# Nanobody substitutions against an SCP2 domain-containing protein

The target is an SCP2 domain-containing protein from Pseudomonadota.

Target sequence: MTPPDRFARLPRLLAADADLMRRGHWLTVECRIDIGAEPFFLSISAGAIANLDRGLRLMRSTAFTFRAAEEAWARYWEPIPKPGWHDLFALTKRGAASMEGDLRPLLQNLQYFKDLLALPRLAQGA

Starting nanobody, numbered sequentially along the chain: EVQLVESGGGLVQAGGSLRLFCAASGFTVSDYFTSWLRQAPGKRREWVALIDTDGDALYADSVKDRFTISRDNAKNTVSLQMNSLKPEDTAIYFCARFDGDDDDPGAPARVYWGQGTQVTVSS

Co-folded model of the target and the binder:
């Protein structure tokens, strides 16, 4: 399964985690997550995923963008990632990921986003 | 009382340099993430740089290799060295403290802001 295909499962993965959704209850944000060349537009409403659009959306306004190459996401989503590939900021510190835009929603809800974006680790069916 | 006070802003020609300072009181800067954000007129506030509790820095792509964030624990300050300034760097620059990952579930981390310092880059 390619990294973009794994990420596309995020709405199902989050829907199965009521505790994580509750932890993000006060968070409503539009953000962009780039999996290599594939942008995803993620709409979070009260901690739940209201929408996840795969592919470029012109005129779409988002608070922030987090992007990394497919290979970086593949390493990040290993069931037990190696040191330096295990955390979103470890990716950015090594130059494997970048961030831009209004990061306030990300920084104010950092553990929620770390747990959310790690959910594809659970999508490793056989 | 937690306070952040920015200074060092001003008018500078394109290609020039400025150094911004964020003086913290009421807390130890090395215990928290400290970030620089900026807001140009009519634009949303955008992230510029961050220094974490380990002293490691992260940068927005638009300022990478031109800006350097650093921390002086003895003076309890965070600074932003801005080199090769461009007119698009013109903005009010804010220093902000973000509380760490250990906050209570179901609430966003608290953010403490300074008043901002104006940077104007003329062509």
């Amino acid at each position: 399964m390619t990294p973009p295909d794994r990420f596309a499962r995020l709405p199902r993965l989050l829907a199965a985690d009521a505790d994580l959704m509750r932890r993000g209850h006060w968070l409503t944000v539009e953000c962009r997550i780039d999996i290599g060349a594939e942008p995803f537009f993620l709409s979070i409403s009260a901690g739940a995923i209201a929408n996840l659009d795969r592919g470029l959306r012109l005129m779409r306004s988002t608070a922030f963008t987090f992007r990394a190459a497919e290979e970086a996401w593949a390493r990040y989503w290993e069931p037990i990632p190696k040191p330096g590939w295990h955390d979103l900021f470890a990716l950015t510190k090594r130059g494997a990921a970048s961030m831009e835009g209004d990061l306030r929603p990300l920084l104010q809800n950092l553990q929620y986003f770390k747990d959310l974006l790690a959910l594809p680790r659970l999508a490793q069916g056989a | 009382e937690v306070q952040l006070v920015e200074s060092g802003g001003g008018l500078v020609q394109a290609g020039g340099s400025l150094r911004l300072f964020c003086a913290a009181s009421g807390f130890t800067v090395s215990d928290y993430f400290t970030s620089w954000l900026r807001q140009a007129p009519g634009k949303r506030r955008e992230w510029v740089a961050l220094i974490d509790t380990d002293g490691d820095a992260l940068y927005a792509d638009s300022v990478k290799d031109r800006f350097t964030i650093s921390r002086d624990n003895a003076k309890n300050t965070v600074s932003l060295q801005m080199n090769s300034l461009k007119p698009e760097d013109t903005a009010i620059y804010f220093c902000a403290r973000f509380d760490g990952d250990d906050d209570d579930p179901g609430a966003p981390a608290r953010v403490y802001w300074g008043q901002g310092t104006q940077v104007t880059v003329s062509s």

All structures and substitution effects described here come from computational prediction rather than measurement.

## CDR3 at target Trp26

Trial 1 puts alanine in place of the binder's Pro108, which rests against target Trp26 and Gln108. Following this substitution, the nanobody is predicted to bind far less tightly, and the starting design remains the baseline. The variant cannot be placed reliably on the target. Proline probably supplies both a ring to pack against Trp26 and a stiff backbone that shapes CDR3.

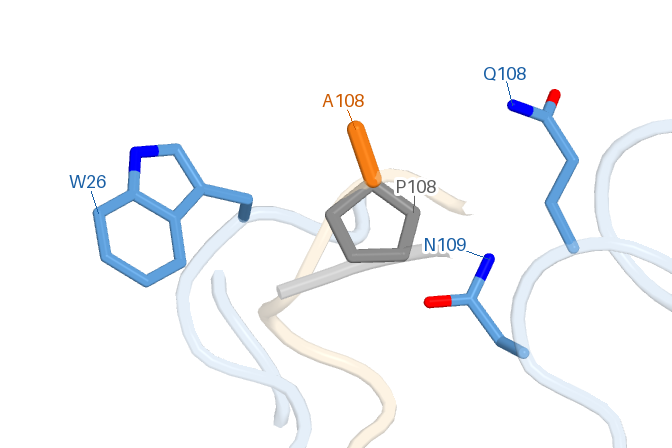
Alanine (orange) in place of Pro108 (gray), overlaid on the earlier pose, with target Trp26, Gln108 and Asn109 in blue. Dashes in these pictures mark polar contacts in a single prediction; some don't hold up in repeat predictions, and the text doesn't count them.

## CDR2 at target Phe89, Thr92 and Lys93

Trial 2 tests aspartate in place of binder Leu58, which lies against Phe89, Thr92 and Lys93 on a target helix. The substitution is expected to weaken the complex greatly and is not kept. No dependable binding geometry emerges. Despite the nearby lysine, burying a carboxylate beside Phe89 is likely to be costly.

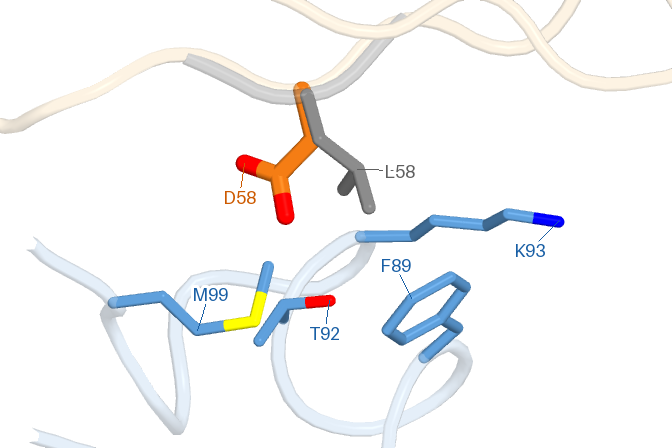
Aspartate in place of Leu58, overlaid on the earlier pose beside target Phe89, Thr92 and Lys93.

Trial 3 tries valine in place of the same Leu58. Modelled binding drops sharply, so leucine stays. The bound arrangement is again uncertain. Hydrophobic character alone seems insufficient, perhaps because the shorter valine cannot reach the helix.

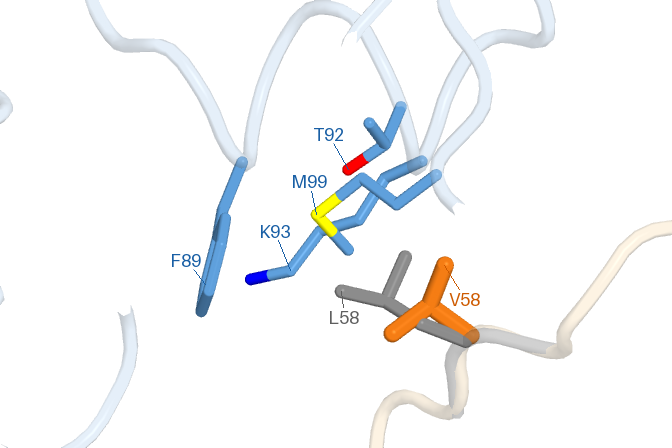
Valine in place of Leu58, overlaid on the earlier pose beside target Phe89, Thr92 and Lys93.

## CDR3 along the target helices

Trial 4 introduces tyrosine in place of binder Gly106, whose backbone hydrogen-bonds to that of target Arg23. With this change, the nanobody is predicted to bind far more tightly, and the variant becomes the baseline. Tyr106 packs against target Arg23, Gln111, Tyr112 and Asp115 and forms hydrogen bonds with Arg23 and Asp115, while binder Pro108 loses contact with target Gln108. A large ring with a polar tip plausibly suits this mixed aromatic and charged surface, which glycine cannot cover.

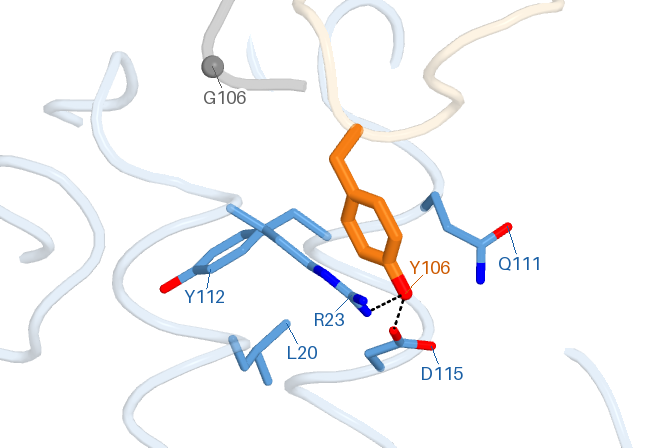
Tyrosine in place of Gly106 near target Arg23, Gln111, Tyr112 and Asp115, with the earlier binder overlaid on the new pose.

Trial 5 puts isoleucine in place of binder Val111, which touches target Gln108. This is expected to strengthen the complex, and it joins Tyr106 in the baseline. Ile111 keeps the Gln108 contact and also reaches target Arg104, suggesting that the extra carbon extends useful packing.

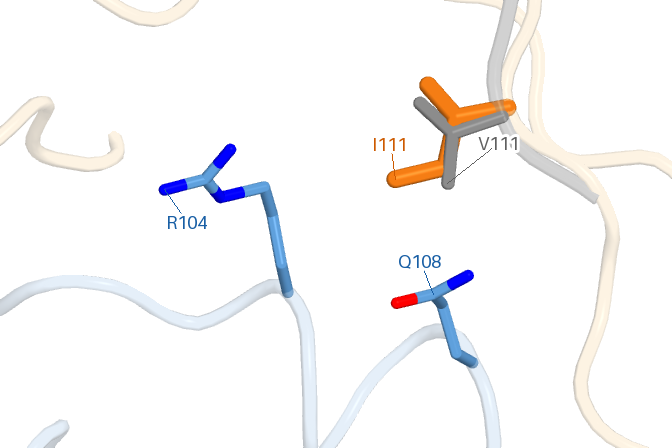
Isoleucine in place of Val111, with target Arg104 and Gln108.

Trial 6 tries phenylalanine in place of that Ile111, which spans target Arg104 and Gln108. Computed binding falls steeply, and isoleucine is retained. Phe111 contacts Arg104 but no longer Gln108. The site appears to need a particular shape, which the larger, flat ring does not provide.

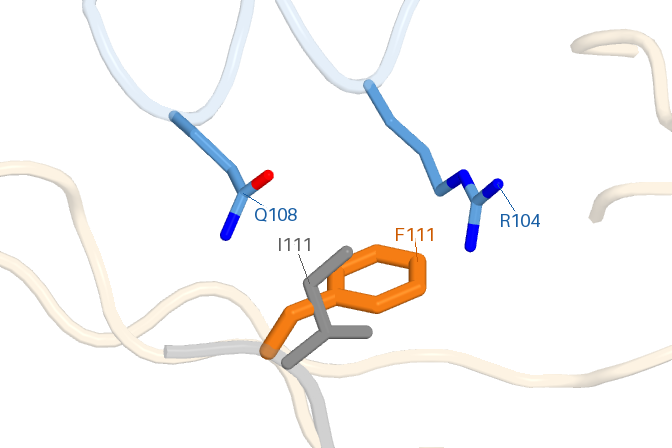
Phenylalanine in place of Ile111, with target Arg104 and Gln108.

## The surfaces around target Leu107 and Trp26

Trial 7 introduces aspartate in place of Leu50, a CDR2 residue that sits against target Leu107. The resulting nanobody is predicted to bind much less tightly, leaving the baseline unchanged. It has no well-defined position on the target. The likely cause is the exchange of a leucine-to-leucine contact for a charge that prefers water.

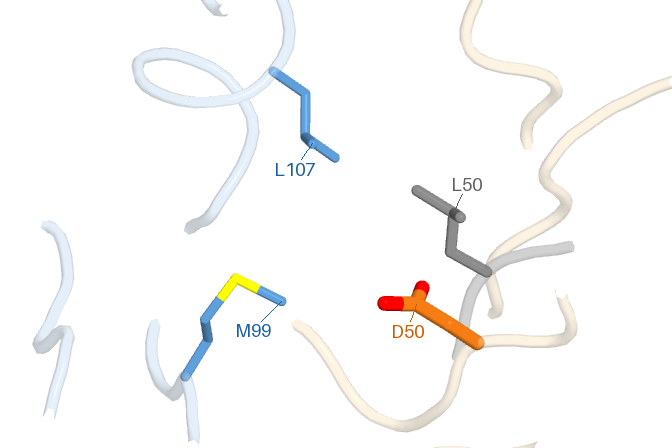
Aspartate in place of Leu50, with target Met99 and Leu107.

Trial 8 puts leucine in place of Asp104 in CDR3, which only grazes target Trp26. The substitution is expected to weaken the complex substantially and is set aside. Leu104 makes no lasting target contact. Elsewhere, binder Pro105 leaves target Gln111, binder Tyr106 loses its hydrogen bond to target Arg23, and binder Asp101 gains contacts with target Asn109 and Leu110. These shifts suggest that Asp104 matters through the conformation of the loop.

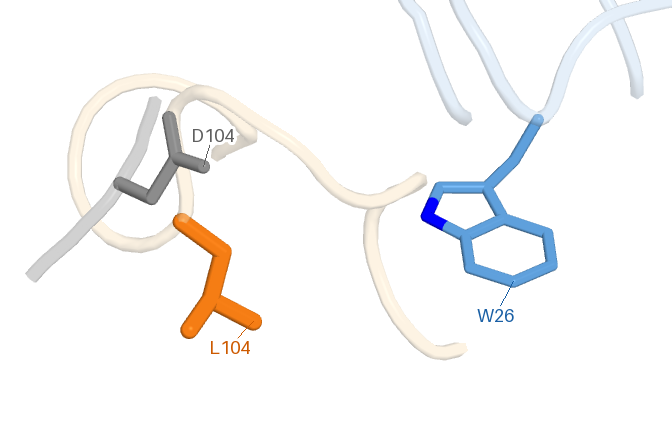
Leucine in place of Asp104, with target Trp26.

Trial 9 tries tyrosine in place of Phe98 in CDR3, which packs against target Arg104, Leu107 and Gln108. Modelled binding drops, so phenylalanine stays. Tyr98 touches the same residues, and the contacts do not explain the decline. One possibility is that the added hydroxyl is poorly accommodated.

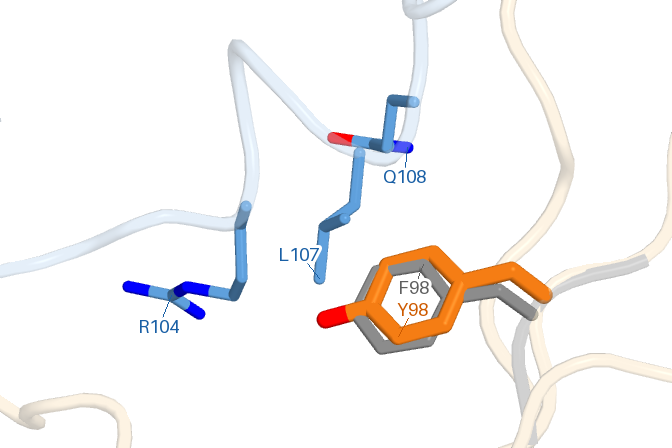
Tyrosine in place of Phe98, with target Arg104, Leu107 and Gln108.

Trial 10 tests leucine in place of the same Phe98. After this substitution, the nanobody is predicted to bind far less tightly, and the baseline stands. The binder shifts on the target, with Leu98 now meeting target Phe89 and Leu110 and making a backbone hydrogen bond with Lys114. Binder Leu37 and Pro105 lose their contacts with target Arg104 and Gln111, respectively. An aromatic ring at this position may help hold the binding orientation.

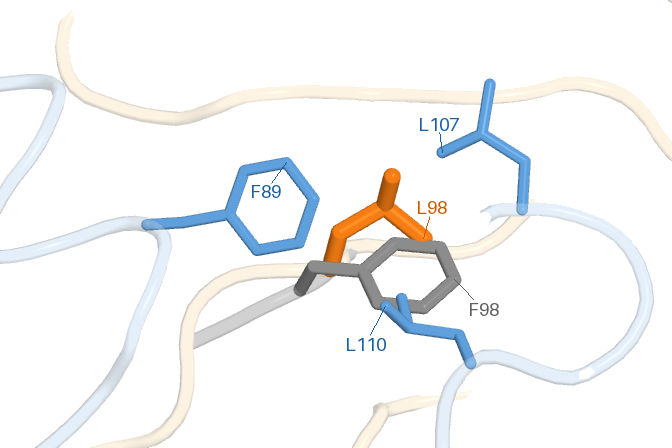
Leucine in place of Phe98 near target Phe89, Leu107 and Leu110, with the earlier binder overlaid on the new pose.

## CDR2 beside target Lys93

Trial 11 puts phenylalanine in place of binder Leu58, the partner of target Phe89, Thr92 and Lys93. The complex is expected to be about as strong as before, and the baseline keeps leucine. Phe58 preserves these contacts, although the salt bridge from binder Asp52 to target Lys93 disappears. Alongside the aspartate and valine results, this suggests that the position needs a nonpolar side chain with at least the reach of leucine.

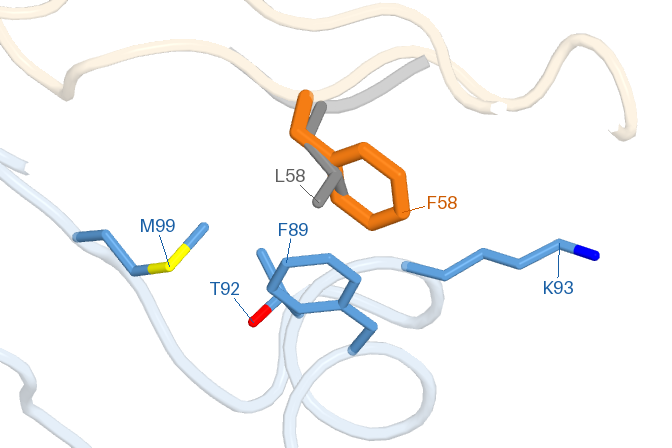
Phenylalanine in place of Leu58, with target Phe89, Thr92 and Lys93.

## CDR3 at target Trp26 and Gln108

Trial 12 tries isoleucine in place of binder Asp104, which lies at the edge of target Trp26. Computed binding falls sharply, and aspartate is retained. Ile104 finds no stable partner. Binder Pro105 and Tyr106 both lose contact with target Gln111, and Tyr106 again gives up its hydrogen bond to target Arg23. As with leucine, a hydrophobic replacement seems to disturb the neighboring part of the loop.

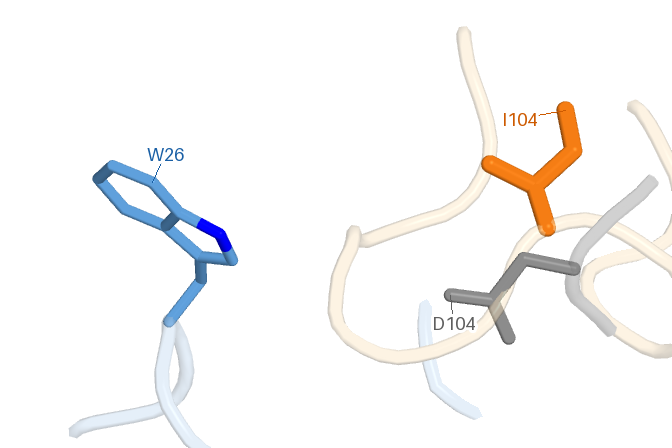
Isoleucine in place of Asp104, with target Trp26.

Trial 13 introduces glycine in place of binder Ala109, which packs against target Gln108 and hydrogen-bonds to it through the backbone. This variant is predicted to bind less tightly and is not carried forward. The hydrogen bonds persist, but the packing is gone. Loss of the methyl group is the likely cost, possibly compounded by the flexibility of glycine.

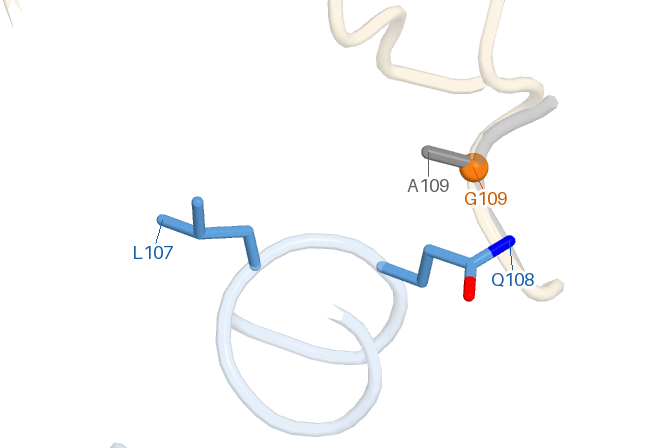
Glycine in place of Ala109, with target Leu107 and Gln108.

## CDR1 and CDR2 around target Phe89

Trial 14 repeats aspartate in place of binder Leu58, opposite target Phe89, Thr92 and Lys93, now in a binder carrying Tyr106 and Ile111. It is expected to weaken the complex greatly, so leucine remains. As before, no reliable bound structure results. The gains in CDR3 apparently cannot compensate for a charge at this packing site.

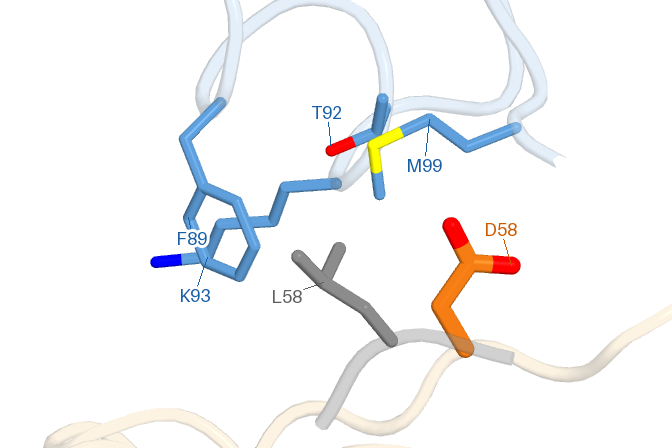
Aspartate in place of Leu58, with target Phe89, Thr92, Lys93 and Met99.

Trial 15 tries leucine in place of Phe33 in CDR1, which rests on target Phe89. Modelled binding rises, and the variant becomes the baseline. Leu33 only brushes Phe89, but binder Leu50 now packs against that ring, while the salt bridge between binder Asp52 and target Lys93 is lost. The smaller side chain may let its neighbor fit more closely, though the contacts alone do not establish this.

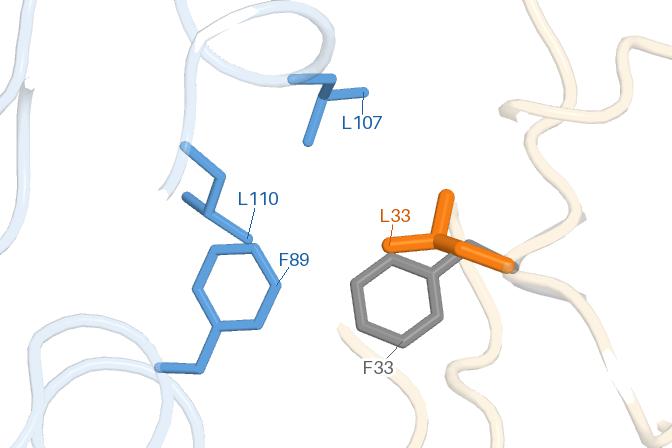
Leucine in place of Phe33, with target Phe89, Leu107 and Leu110.

## The interface as a whole

The best design carries leucine in place of Phe33, tyrosine in place of Gly106 and isoleucine in place of Val111. It is predicted to bind far better than the starting nanobody, and its interface is modelled with confidence.

Its sequence: EVQLVESGGGLVQAGGSLRLFCAASGFTVSDYLTSWLRQAPGKRREWVALIDTDGDALYADSVKDRFTISRDNAKNTVSLQMNSLKPEDTAIYFCARFDGDDDDPYAPARIYWGQGTQVTVSS

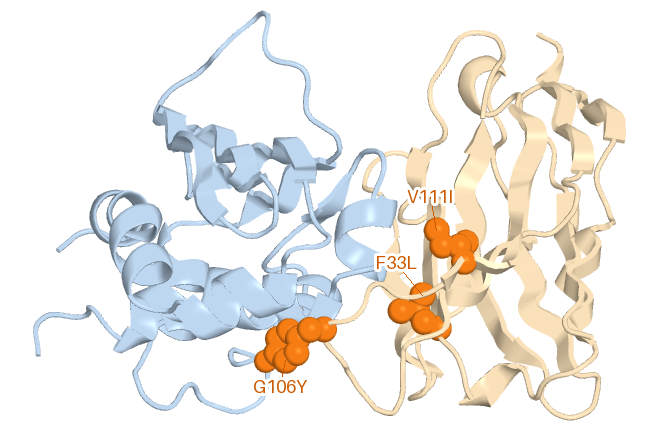
The whole complex, with the target in pale blue, the binder in pale orange and the substituted side chains Leu33, Tyr106 and Ile111 as orange spheres.

In CDR3, the predictions favor tyrosine at position 106 to cover the patch from target Arg23 to Asp115, along with phenylalanine at 98 and isoleucine at 111 against target Arg104 and Gln108. They also favor keeping binder Pro108 on target Trp26, binder Ala109 on target Gln108, and binder Asp104 despite its scant direct contact.

Around target Phe89 and Leu107, they favor nonpolar binder side chains of suitable size: leucine at 50, leucine or phenylalanine at 58, and leucine over phenylalanine at 33. In the framework, Leu37 and Trp113 meet target Arg104, and Trp47 meets target Met99 and Leu103, although no trial tests these positions.

The predictions argue against aspartate at binder positions 50 and 58, smaller side chains at 58, 98, 108 and 109, tyrosine at 98, phenylalanine at 111, and branched hydrophobic residues at 104.